The feature to notice first on this target is a single glutamate, in a loop that the binder's first CDR reaches. The target is a cupin type-2 domain-containing protein from Gammaproteobacteria, and the binder is a nanobody (VHH). Every structure and every outcome below is computed; none is measured.

Target sequence: MIKTRIIETAIDENGNSYIFLDKEQTGWDLPGHTITDLFFSEQCPPDMLATNHEMEDKNFNLKPNQLRFFRSDIFPTKPVYDKLPSDEKPKDFKTLFYHSTTTVDYVMVTRGEIVMIVADKKVTLKAGDVVIQRGAAHAWHNYTNEVATIMGVMIGVELPKQFKRIDTVQPD
Starting binder sequence: EVQLVESGGGLVQTGDSLRLSCAASGSILSFHPTAWFRQAPGKQRELVARVNFMGGAYYADFAKVRFTISRDTAKQTVYLQMSSLRPEDTAVYYCAVARDEKNYWGQGTQVTVSS

Structure prediction before any mutation:
Amino acid sequence: MIKTRIIETAIDENGNSYIFLDKEQTGWDLPGHTITDLFFSEQCPPDMLATNHEMEDKNFNLKPNQLRFFRSDIFPTKPVYDKLPSDEKPKDFKTLFYHSTTTVDYVMVTRGEIVMIVADKKVTLKAGDVVIQRGAAHAWHNYTNEVATIMGVMIGVELPKQFKRIDTVQPD
Amino acid sequence: EVQLVESGGGLVQTGDSLRLSCAASGSILSFHPTAWFRQAPGKQRELVARVNFMGGAYYADFAKVRFTISRDTAKQTVYLQMSSLRPEDTAVYYCAVARDEKNYWGQGTQVTVSS
């Protein structure tokens, strides 16, 4: 069970600094991933004085100007794929977890090694490396035997006309 | 084999709310995008809302304010919450999942909104 200590600071009515929150947050699971919700804001820019950061929805569903700060722990990808029944898994291993979001994402690898897939390119990333996702469809794969961790902020945006949704159901 | 079963349709009044459900077989929703479509008599099937395997959602313009797509991956069920229903929302509503560039469709559930 993945747990993350979250400390949140604030200012009071006189502008004095204090510790608003010190808690342990438990992650929630997707296949091959554990997601930990760290912070949510209904608006961008965030309200410095807001005290409610509840994330009611375990889906990554962001409206324009909403903001999520998250941790994702990514387990070895091949065992996840190999265990799937043939009628539930994609035929091409490279398309597993391939998706786009209606967000700009600011991501750092904080533990281990991970491979990002974008179109026909693979990029190997190590702890300390950074990715800025400006709407590109991508997948995160872990080709090691150990858990890898990414941390990031996602900001919901208005979409440009050329944005393509590749993880969708189309009319026949 | 992919199987999708819609439920929750029925006859309602203008202004009512209705929640549709789509039960999926196996773990299909955990790995593949799903969507709700609708088809009114004499019209082409049109997208209502879609959700990817991570829960990221997209809505057609007519649905953005009044409809919410969601899912429960533990139950392998995708939902469509519809509010402030209007007669023009009358249609058969279909659940669909995309895999390997093919769509798999449920049988549909009828929604009828009386004035």

Residues are numbered sequentially along each chain, so the binder's numbers do not follow an antibody scheme.

The glutamate is E88 of the target. In the starting model, binder S27 reaches it with a backbone hydrogen bond, binder I28 packs against it, and the side chain of binder H32 bonds to its backbone. Close by, binder F31 and F53 cover a greasy patch that includes target F97. Binder M54, in CDR2, rests on target F60 and H99. CDR3 covers the other side: binder R99 bonds to the backbone of target D87, D100 to the backbone of K91, and N103 to Q170 and D172. Binder R50 sits close to target R165, two positive charges side by side. This starting design is the first current lead.

### H32Q and T34I

Consider H32Q with T34I, both in CDR1. Relative to the current lead, the predicted affinity of this binder for the target is lowered. In the lead, H32 bonds to the backbone of target E88 and packs on P90, while T34 only grazes V169. The model does not place the variant reliably, so its new contacts cannot be read. One inference is that glutamine lacks the aromatic ring that histidine lays against P90. The lead is unchanged.

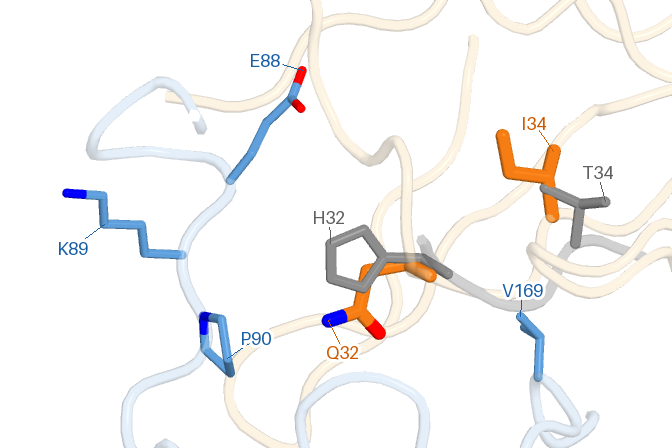
Close-up of H32Q and T34I near target residues E88, P90 and V169, with the old side chains in gray, the new ones in orange and the target in blue. Each close-up shows one of several predicted models, with close polar atoms joined by dashes; the discussion ignores those that don't recur across predictions.

### G55S and D100W

Carrying G55S in CDR2 and D100W in CDR3, the modelled complex appears less stable than the current lead. G55 has only slight contact with target N59, F60 and N61. D100 does more: it packs on P90 and K91 and bonds to the backbone of K91. No dependable placement emerges for the variant. Tryptophan is large and uncharged, so it probably cannot stand in for an acid beside a lysine. Neither mutation is kept.

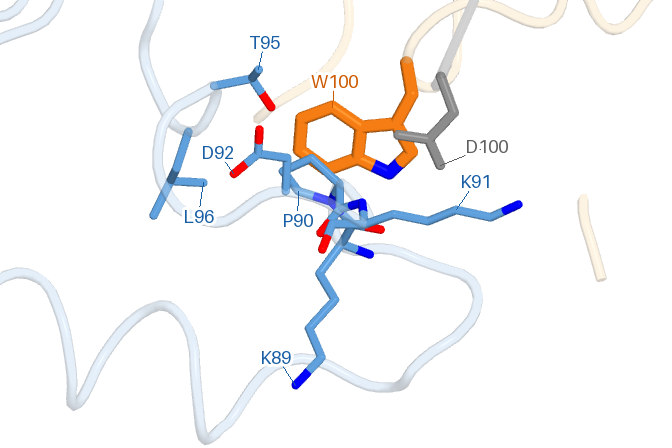
Close-up of D100W, laid onto the earlier design's pose, near target residues P90, K91 and L96.

### S27D, D100N and N103R

S27D, D100N and N103R / the target: predicted unfavorable. S27, in CDR1, bonds to target E88 through its backbone. In CDR3, D100 holds the backbone of K91, and N103 packs on V169 while bonding to D172 and the backbone of Q170. The variant's own arrangement is too uncertain to interpret. A plausible contributor is S27D, which brings a negative charge towards the negative E88, but the three mutations are not separated. The lead stays.

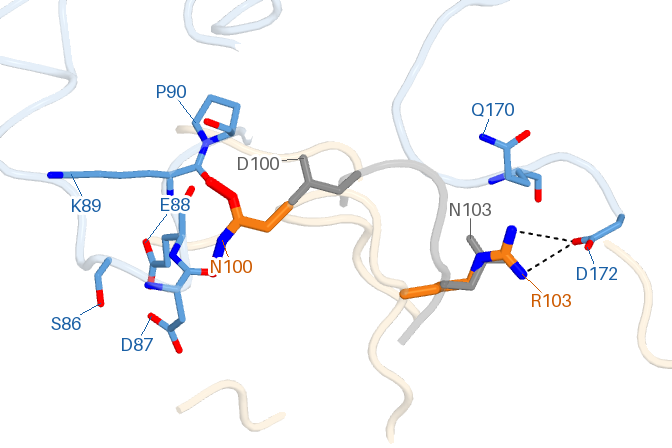
Close-up of D100N and N103R near target residues D87, E88, P90, Q170 and D172.

### G26Y, T34W and G55H

Logged: G26Y, T34W and G55H. Predicted affinity for the target: worsened. All three positions are quiet in the lead. G26 brushes E88, T34 brushes V169, and G55 lies lightly against N59, F60 and N61. The model cannot settle where the new aromatic side chains go. At position 34, a bulky tryptophan may simply be hard to fit, as the smaller but still enlarged isoleucine may have been. The lead carries on as before.

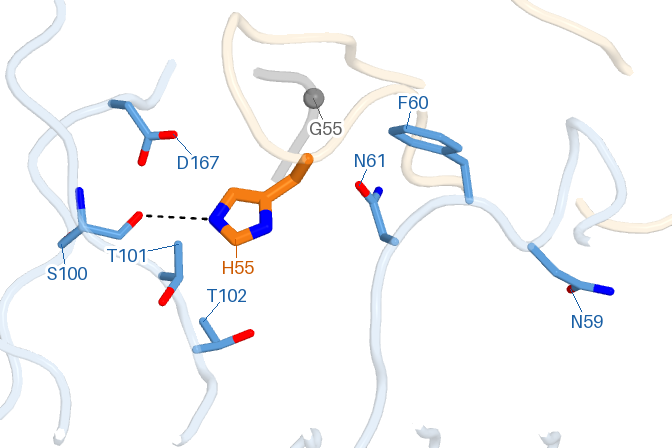
Close-up of G55H near target residues N59, F60, N61 and D167.

### H32Y, M54I and A98N

Consider H32Y, M54I and A98N, one mutation in each CDR. Relative to the current lead, the predicted affinity of this binder for the target is raised by a wide margin. Y32 keeps the side-chain bond to the backbone of target E88, though the packing on P90 is no longer seen. I54 still packs on F60 and H99, adds L30, and forms a backbone-to-backbone bond with F60. N98 packs on V169 just as A98 did, while N103 loses its packing there. The apolar fit of I54 is a likely contributor, but the mutations arrive together and cannot be ranked. All three are carried forward in the new lead.

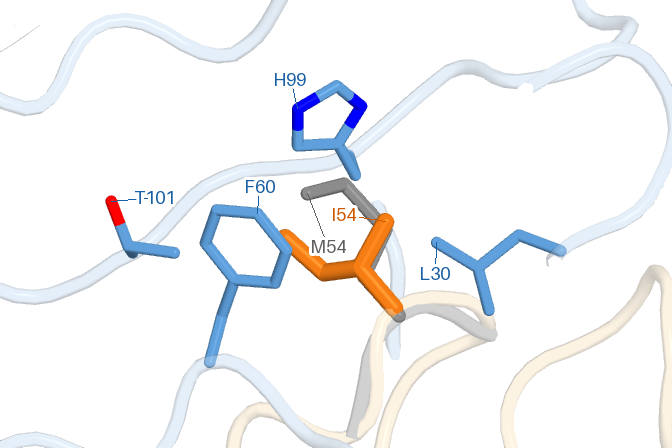
Close-up of M54I near target residues L30, F60 and H99.

### S30A and I54M

Carrying S30A in CDR1 and I54M in CDR2, the modelled complex appears far less stable than the current lead. A30 packs on target P31 just as S30 did. M54 still packs on L30, F60 and H99, but the backbone bond between position 54 and F60 disappears. That loss is the clearest visible difference, and the branched isoleucine may fill this spot better than the longer methionine. With two mutations at once, this remains an inference. I54 and S30 stay in the lead.

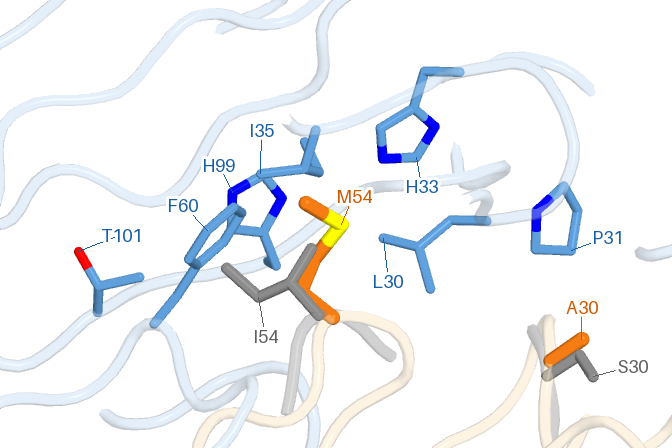
Close-up of I54M and S30A near target residues L30, P31, F60 and H99.

### G26T, R50P and R99E

G26T, R50P and R99E / the target: predicted strongly unfavorable. T26 gains a hydrogen bond to E88 and packs on it, where G26 hardly made contact. P50 keeps the packing on T168 but loses R50's hydrogen bond to it. E99 gives up the bond to the backbone of D87 and is left with only faint contact with D87 and E88. The likeliest problem is charge, since E99 sets an acid next to two others. The lead is not altered.

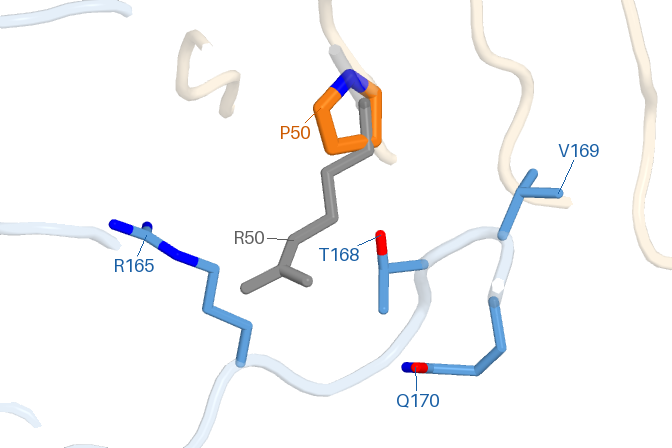
Close-up of R50P near target residues R165, T168 and V169.

### G56K and R99K

Logged: G56K in CDR2 and R99K in CDR3. Predicted affinity for the target: much worsened. K56 reaches further than G56, yet it touches F60, N61, T101, T102, T103 and M154 only lightly. K99 keeps the positive charge, packs on E88 and bonds to the backbone of K89 instead of D87. Binder N52 and Y58 even gain packing, on D167 and R165. These contacts do not explain so large a drop. Both mutations are dropped.

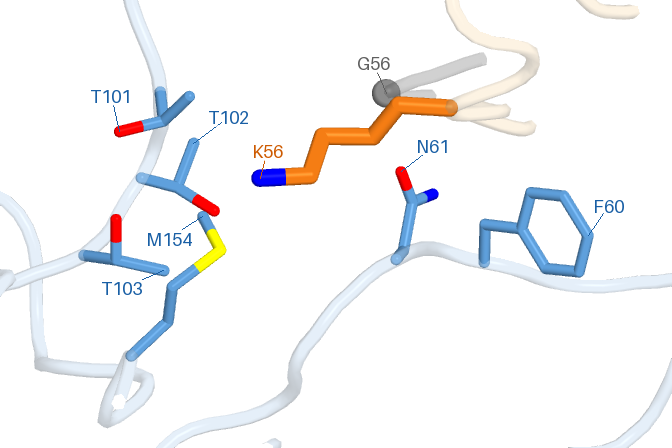
Close-up of G56K near target residues F60, N61, T102 and M154.

### F53Y, R99I and N103D

Consider F53Y, R99I and N103D. Relative to the current lead, the predicted affinity of this binder for the target is lowered. Y53 gains a hydrogen bond to target H33 and still packs on F97 and H99, but it leaves P31. I99 has no lasting contact, so the bond to the backbone of D87 is gone. D103 packs on V169 but loses the bonds that N103 makes to D172 and the backbone of Q170. The lost polar bonds in CDR3 probably outweigh the one gained by Y53. The lead remains in place.

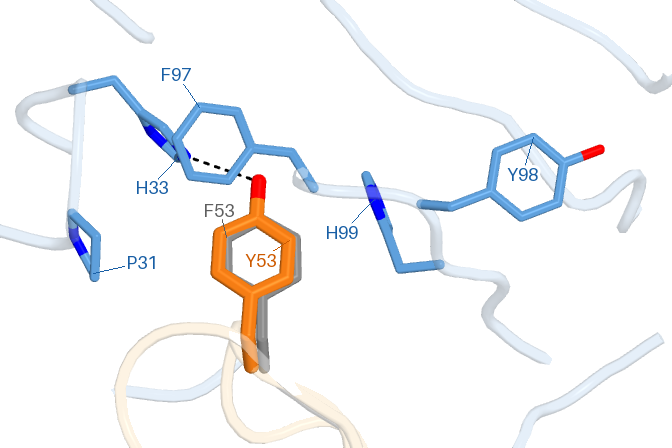
Close-up of F53Y near target residues P31, H33, F97 and H99.

### I54L, G55V and D100S

Carrying I54L, G55V and D100S, the modelled complex appears far less stable than the current lead. The lead's I54 packs on L30, F60 and H99 and shares a backbone bond with F60. G55 beside it makes little contact, and D100 bonds to the backbone of K91. The variant's position on the target is unresolved, so nothing can be said about its new contacts. Serine does lack the negative charge that D100 presents to K91, which may matter. No mutation is adopted.

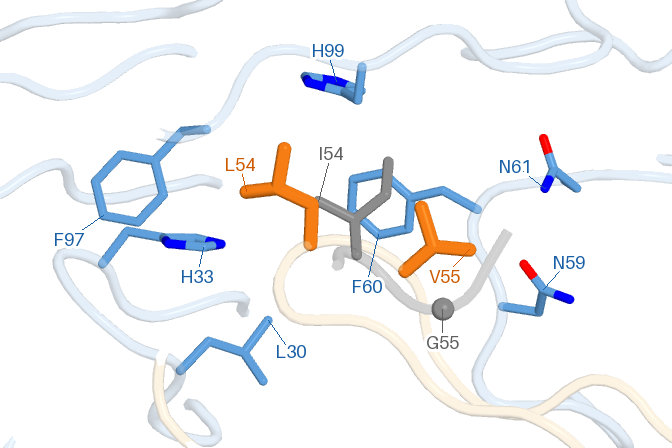
Close-up of I54L and G55V near target residues L30, F60, N61 and H99.

### S30Q, I54V and G55K

S30Q, I54V and G55K / the target: predicted strongly unfavorable. S30 packs on target P31, I54 fills the space by L30, F60 and H99, and G55 barely meets its neighbors. The model offers no firm answer about how the variant sits. Valine is smaller than isoleucine, so V54 may fill less of that greasy spot. The shares of Q30 and K55 are unknown. The lead is still the one carrying I54.

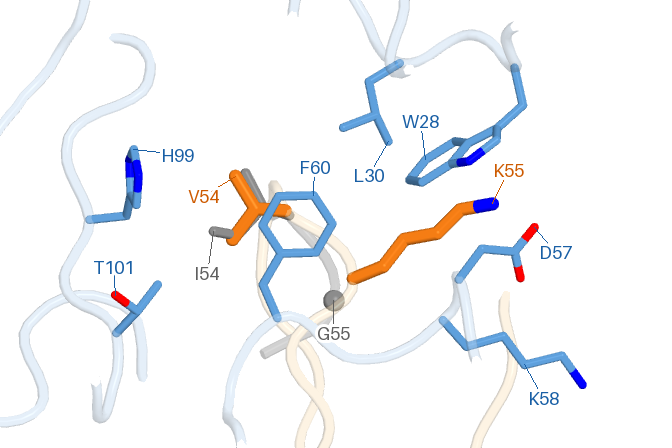
Close-up of I54V and G55K near target residues W28, L30, F60 and H99.

### G26L and S30A

Logged: G26L and S30A, both in CDR1. Predicted affinity for the target: improved. L26 packs on E88, which G26 hardly reached. A30 touches P31 more lightly than S30 did. Around them, I28 gains packing on L84 and a backbone bond to E88, and R99 packs on E88, while E1 loses its backbone bond to D87. Leucine's larger side chain probably helps by covering E88, though size alone is not enough, since Y26 and T26 both appear in weaker variants. Both mutations join the lead.

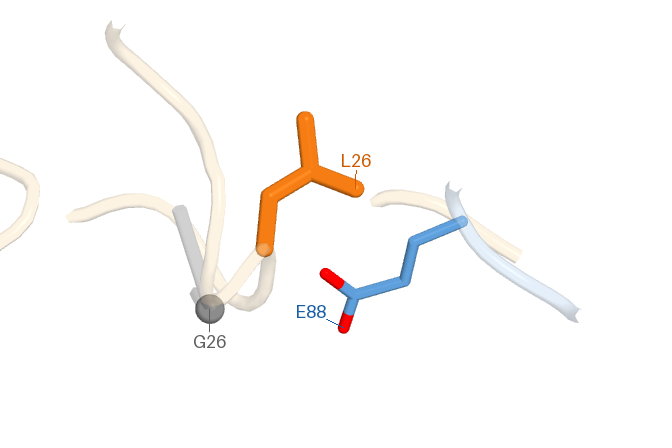
Close-up of G26L near target residue E88.

### G55R and Y58D

Consider G55R and Y58D, both in CDR2. Relative to the current lead, the predicted affinity of this binder for the target is raised. R55 packs on W28 and L30 and shares a backbone bond with F60. Y58 had no lasting contact, whereas D58 bonds to N61 and forms a salt bridge with R165. R50 also gains a bond to the backbone of V169. Some contacts go, including F31 on L96 and F53 on H33. Opposite charges at D58 and R165 offer a sensible reason, but R55 may contribute as much. Both mutations enter the new lead.

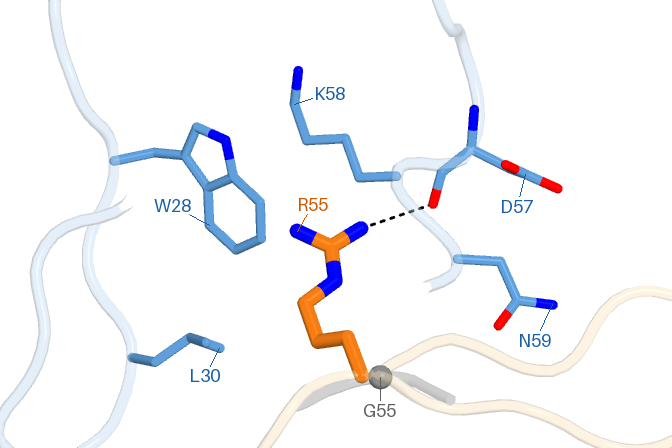
Close-up of G55R near target residues W28, L30 and N59.

### N52I and F53Y

Carrying N52I and F53Y, the modelled complex appears far less stable than the current lead. N52 packs on target D167. F53 packs on P31, F97 and H99, and its backbone bonds to D167. For the variant, the prediction is too unsure to show what replaces these contacts. Isoleucine is apolar and so a doubtful neighbor for the charged D167. Neither mutation is retained.

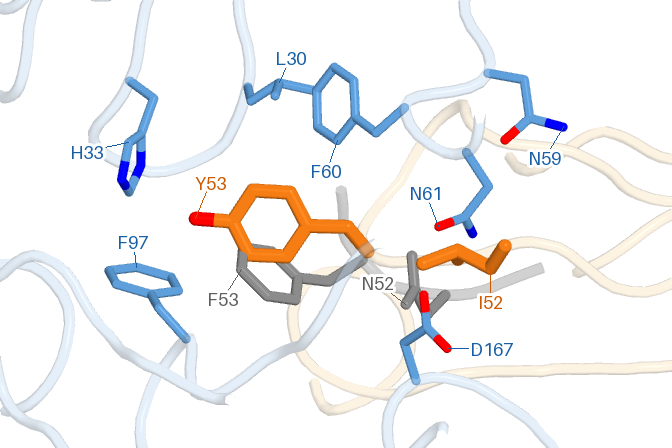
Close-up of F53Y and N52I near target residues H33, F60, F97 and D167.

### R55K and D100Q

R55K and D100Q / the target: predicted unfavorable. K55 reproduces every listed contact of R55: packing on W28 and L30, and the backbone bond with F60. Q100 still packs on K91, but its bond moves from the backbone of K91 to that of K89. Elsewhere, I28 loses E88, Y32 loses P90 and N103 loses its packing on D172. The missing negative charge at position 100 is a reasonable suspect. R55 and D100 stay.

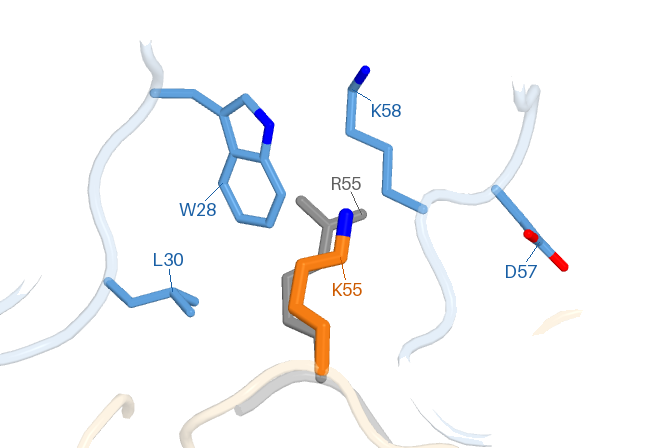
Close-up of R55K near target residues W28, L30 and K58.

### F53H and I54Q

Logged: F53H and I54Q. Predicted affinity for the target: much worsened. H53 bonds to D167 and keeps F97 and H99, but loses P31. Q54 bonds to H99 and packs on it, yet no longer packs on L30 or F60. N103 also loses its packing on D172. The probable cost is polarity, because glutamine is a poor match for a spot lined by leucine and phenylalanine. The lead is untouched.

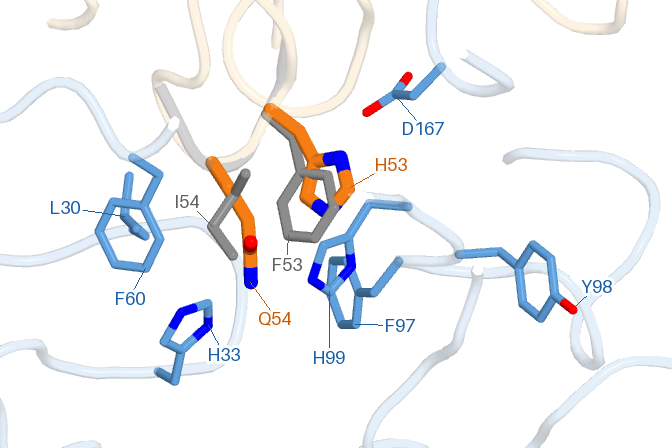
Close-up of F53H and I54Q near target residues L30, F60, F97, H99 and D167.

### Y32K and R50F

Consider Y32K and R50F. Relative to the current lead, the predicted affinity of this binder for the target is lowered by a wide margin. K32 loses the bond to the backbone of E88 and scarcely meets P90. F50 packs on R165 and T168 but gives up R50's bond to the backbone of V169. I28 also loses its contacts with L84 and E88. Lysine has no aromatic ring to set against P90, which may be part of the cost. Y32 and R50 remain.

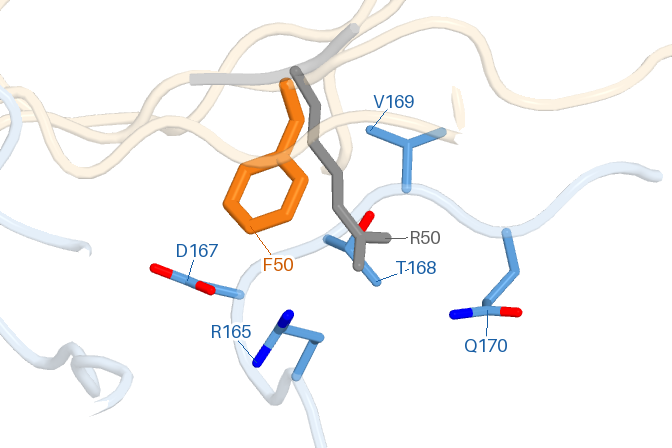
Close-up of R50F near target residues R165, T168 and V169.

### L26N, R55Q and D58E

Carrying L26N, R55Q and D58E, the modelled complex appears far less stable than the current lead. N26 packs on E88 and bonds to it. Q55 keeps W28 and the backbone bond with F60 but loses L30. E58 keeps the salt bridge with R165 but not the bond to N61. I28 again loses L84 and E88. Glutamine's lack of charge may weaken position 55, but three mutations overlap here. The lead stands.

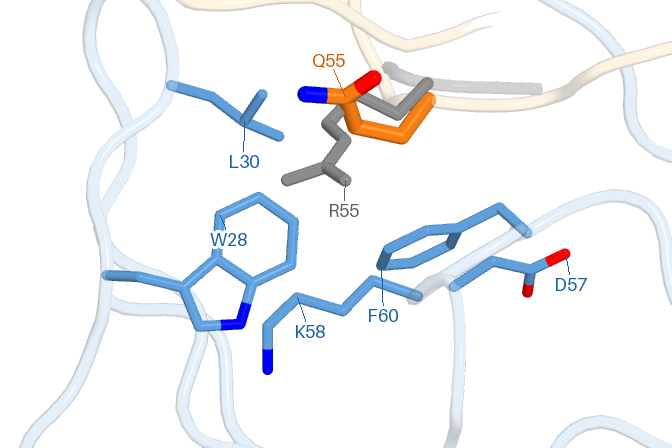
Close-up of R55Q near target residues W28, L30 and F60.

### The overall best

The best design by prediction is the lead formed with G55R and Y58D. It carries G26L, S30A, H32Y, M54I, G55R, Y58D and A98N, and its predicted affinity is far better than that of the starting design.

Final binder sequence: EVQLVESGGGLVQTGDSLRLSCAASLSILAFYPTAWFRQAPGKQRELVARVNFIRGADYADFAKVRFTISRDTAKQTVYLQMSSLRPEDTAVYYCAVNRDEKNYWGQGTQVTVSS

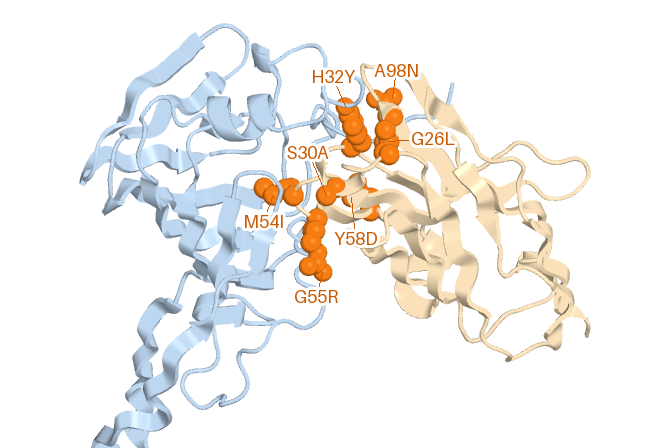
The whole final complex, with the target in pale blue, the binder in pale orange and the side chains that differ from the start as orange spheres.

### What this target wants from a binder

Around target E88 and P90, the predictions favor an aromatic side chain at binder position 32 that can also bond to the E88 backbone. Tyrosine sits in the best design, while glutamine and lysine appear only in weaker variants. Leucine is the favored choice at 26, where tyrosine, threonine and asparagine all accompany losses. Alanine at 30 appears in both a weaker and a stronger variant, so it is probably not decisive.

Over target L30, F60 and H99, position 54 wants an apolar side chain, and isoleucine in particular. Methionine, leucine, valine and glutamine all come with large predicted losses, though always beside other mutations. Phenylalanine at 53 is best left alone, since tyrosine and histidine do worse even when they gain a hydrogen bond.

Arginine at 55 suits W28 and L30, and aspartate at 58 suits R165. Lysine at 55 and glutamate at 58 look similar on paper but appear in weaker variants. R50 is worth keeping despite its closeness to R165, as proline and phenylalanine there both accompany large losses.

In CDR3, the predictions favor keeping R99, D100 and N103, whose polar bonds reach D87, K91, Q170 and D172. Every replacement tried at these positions sits in a weaker variant. Avoid adding acid near D87 and E88, or removing it near K91. Because no mutation here is tested alone, each of these preferences is a lead to follow, not a settled rule.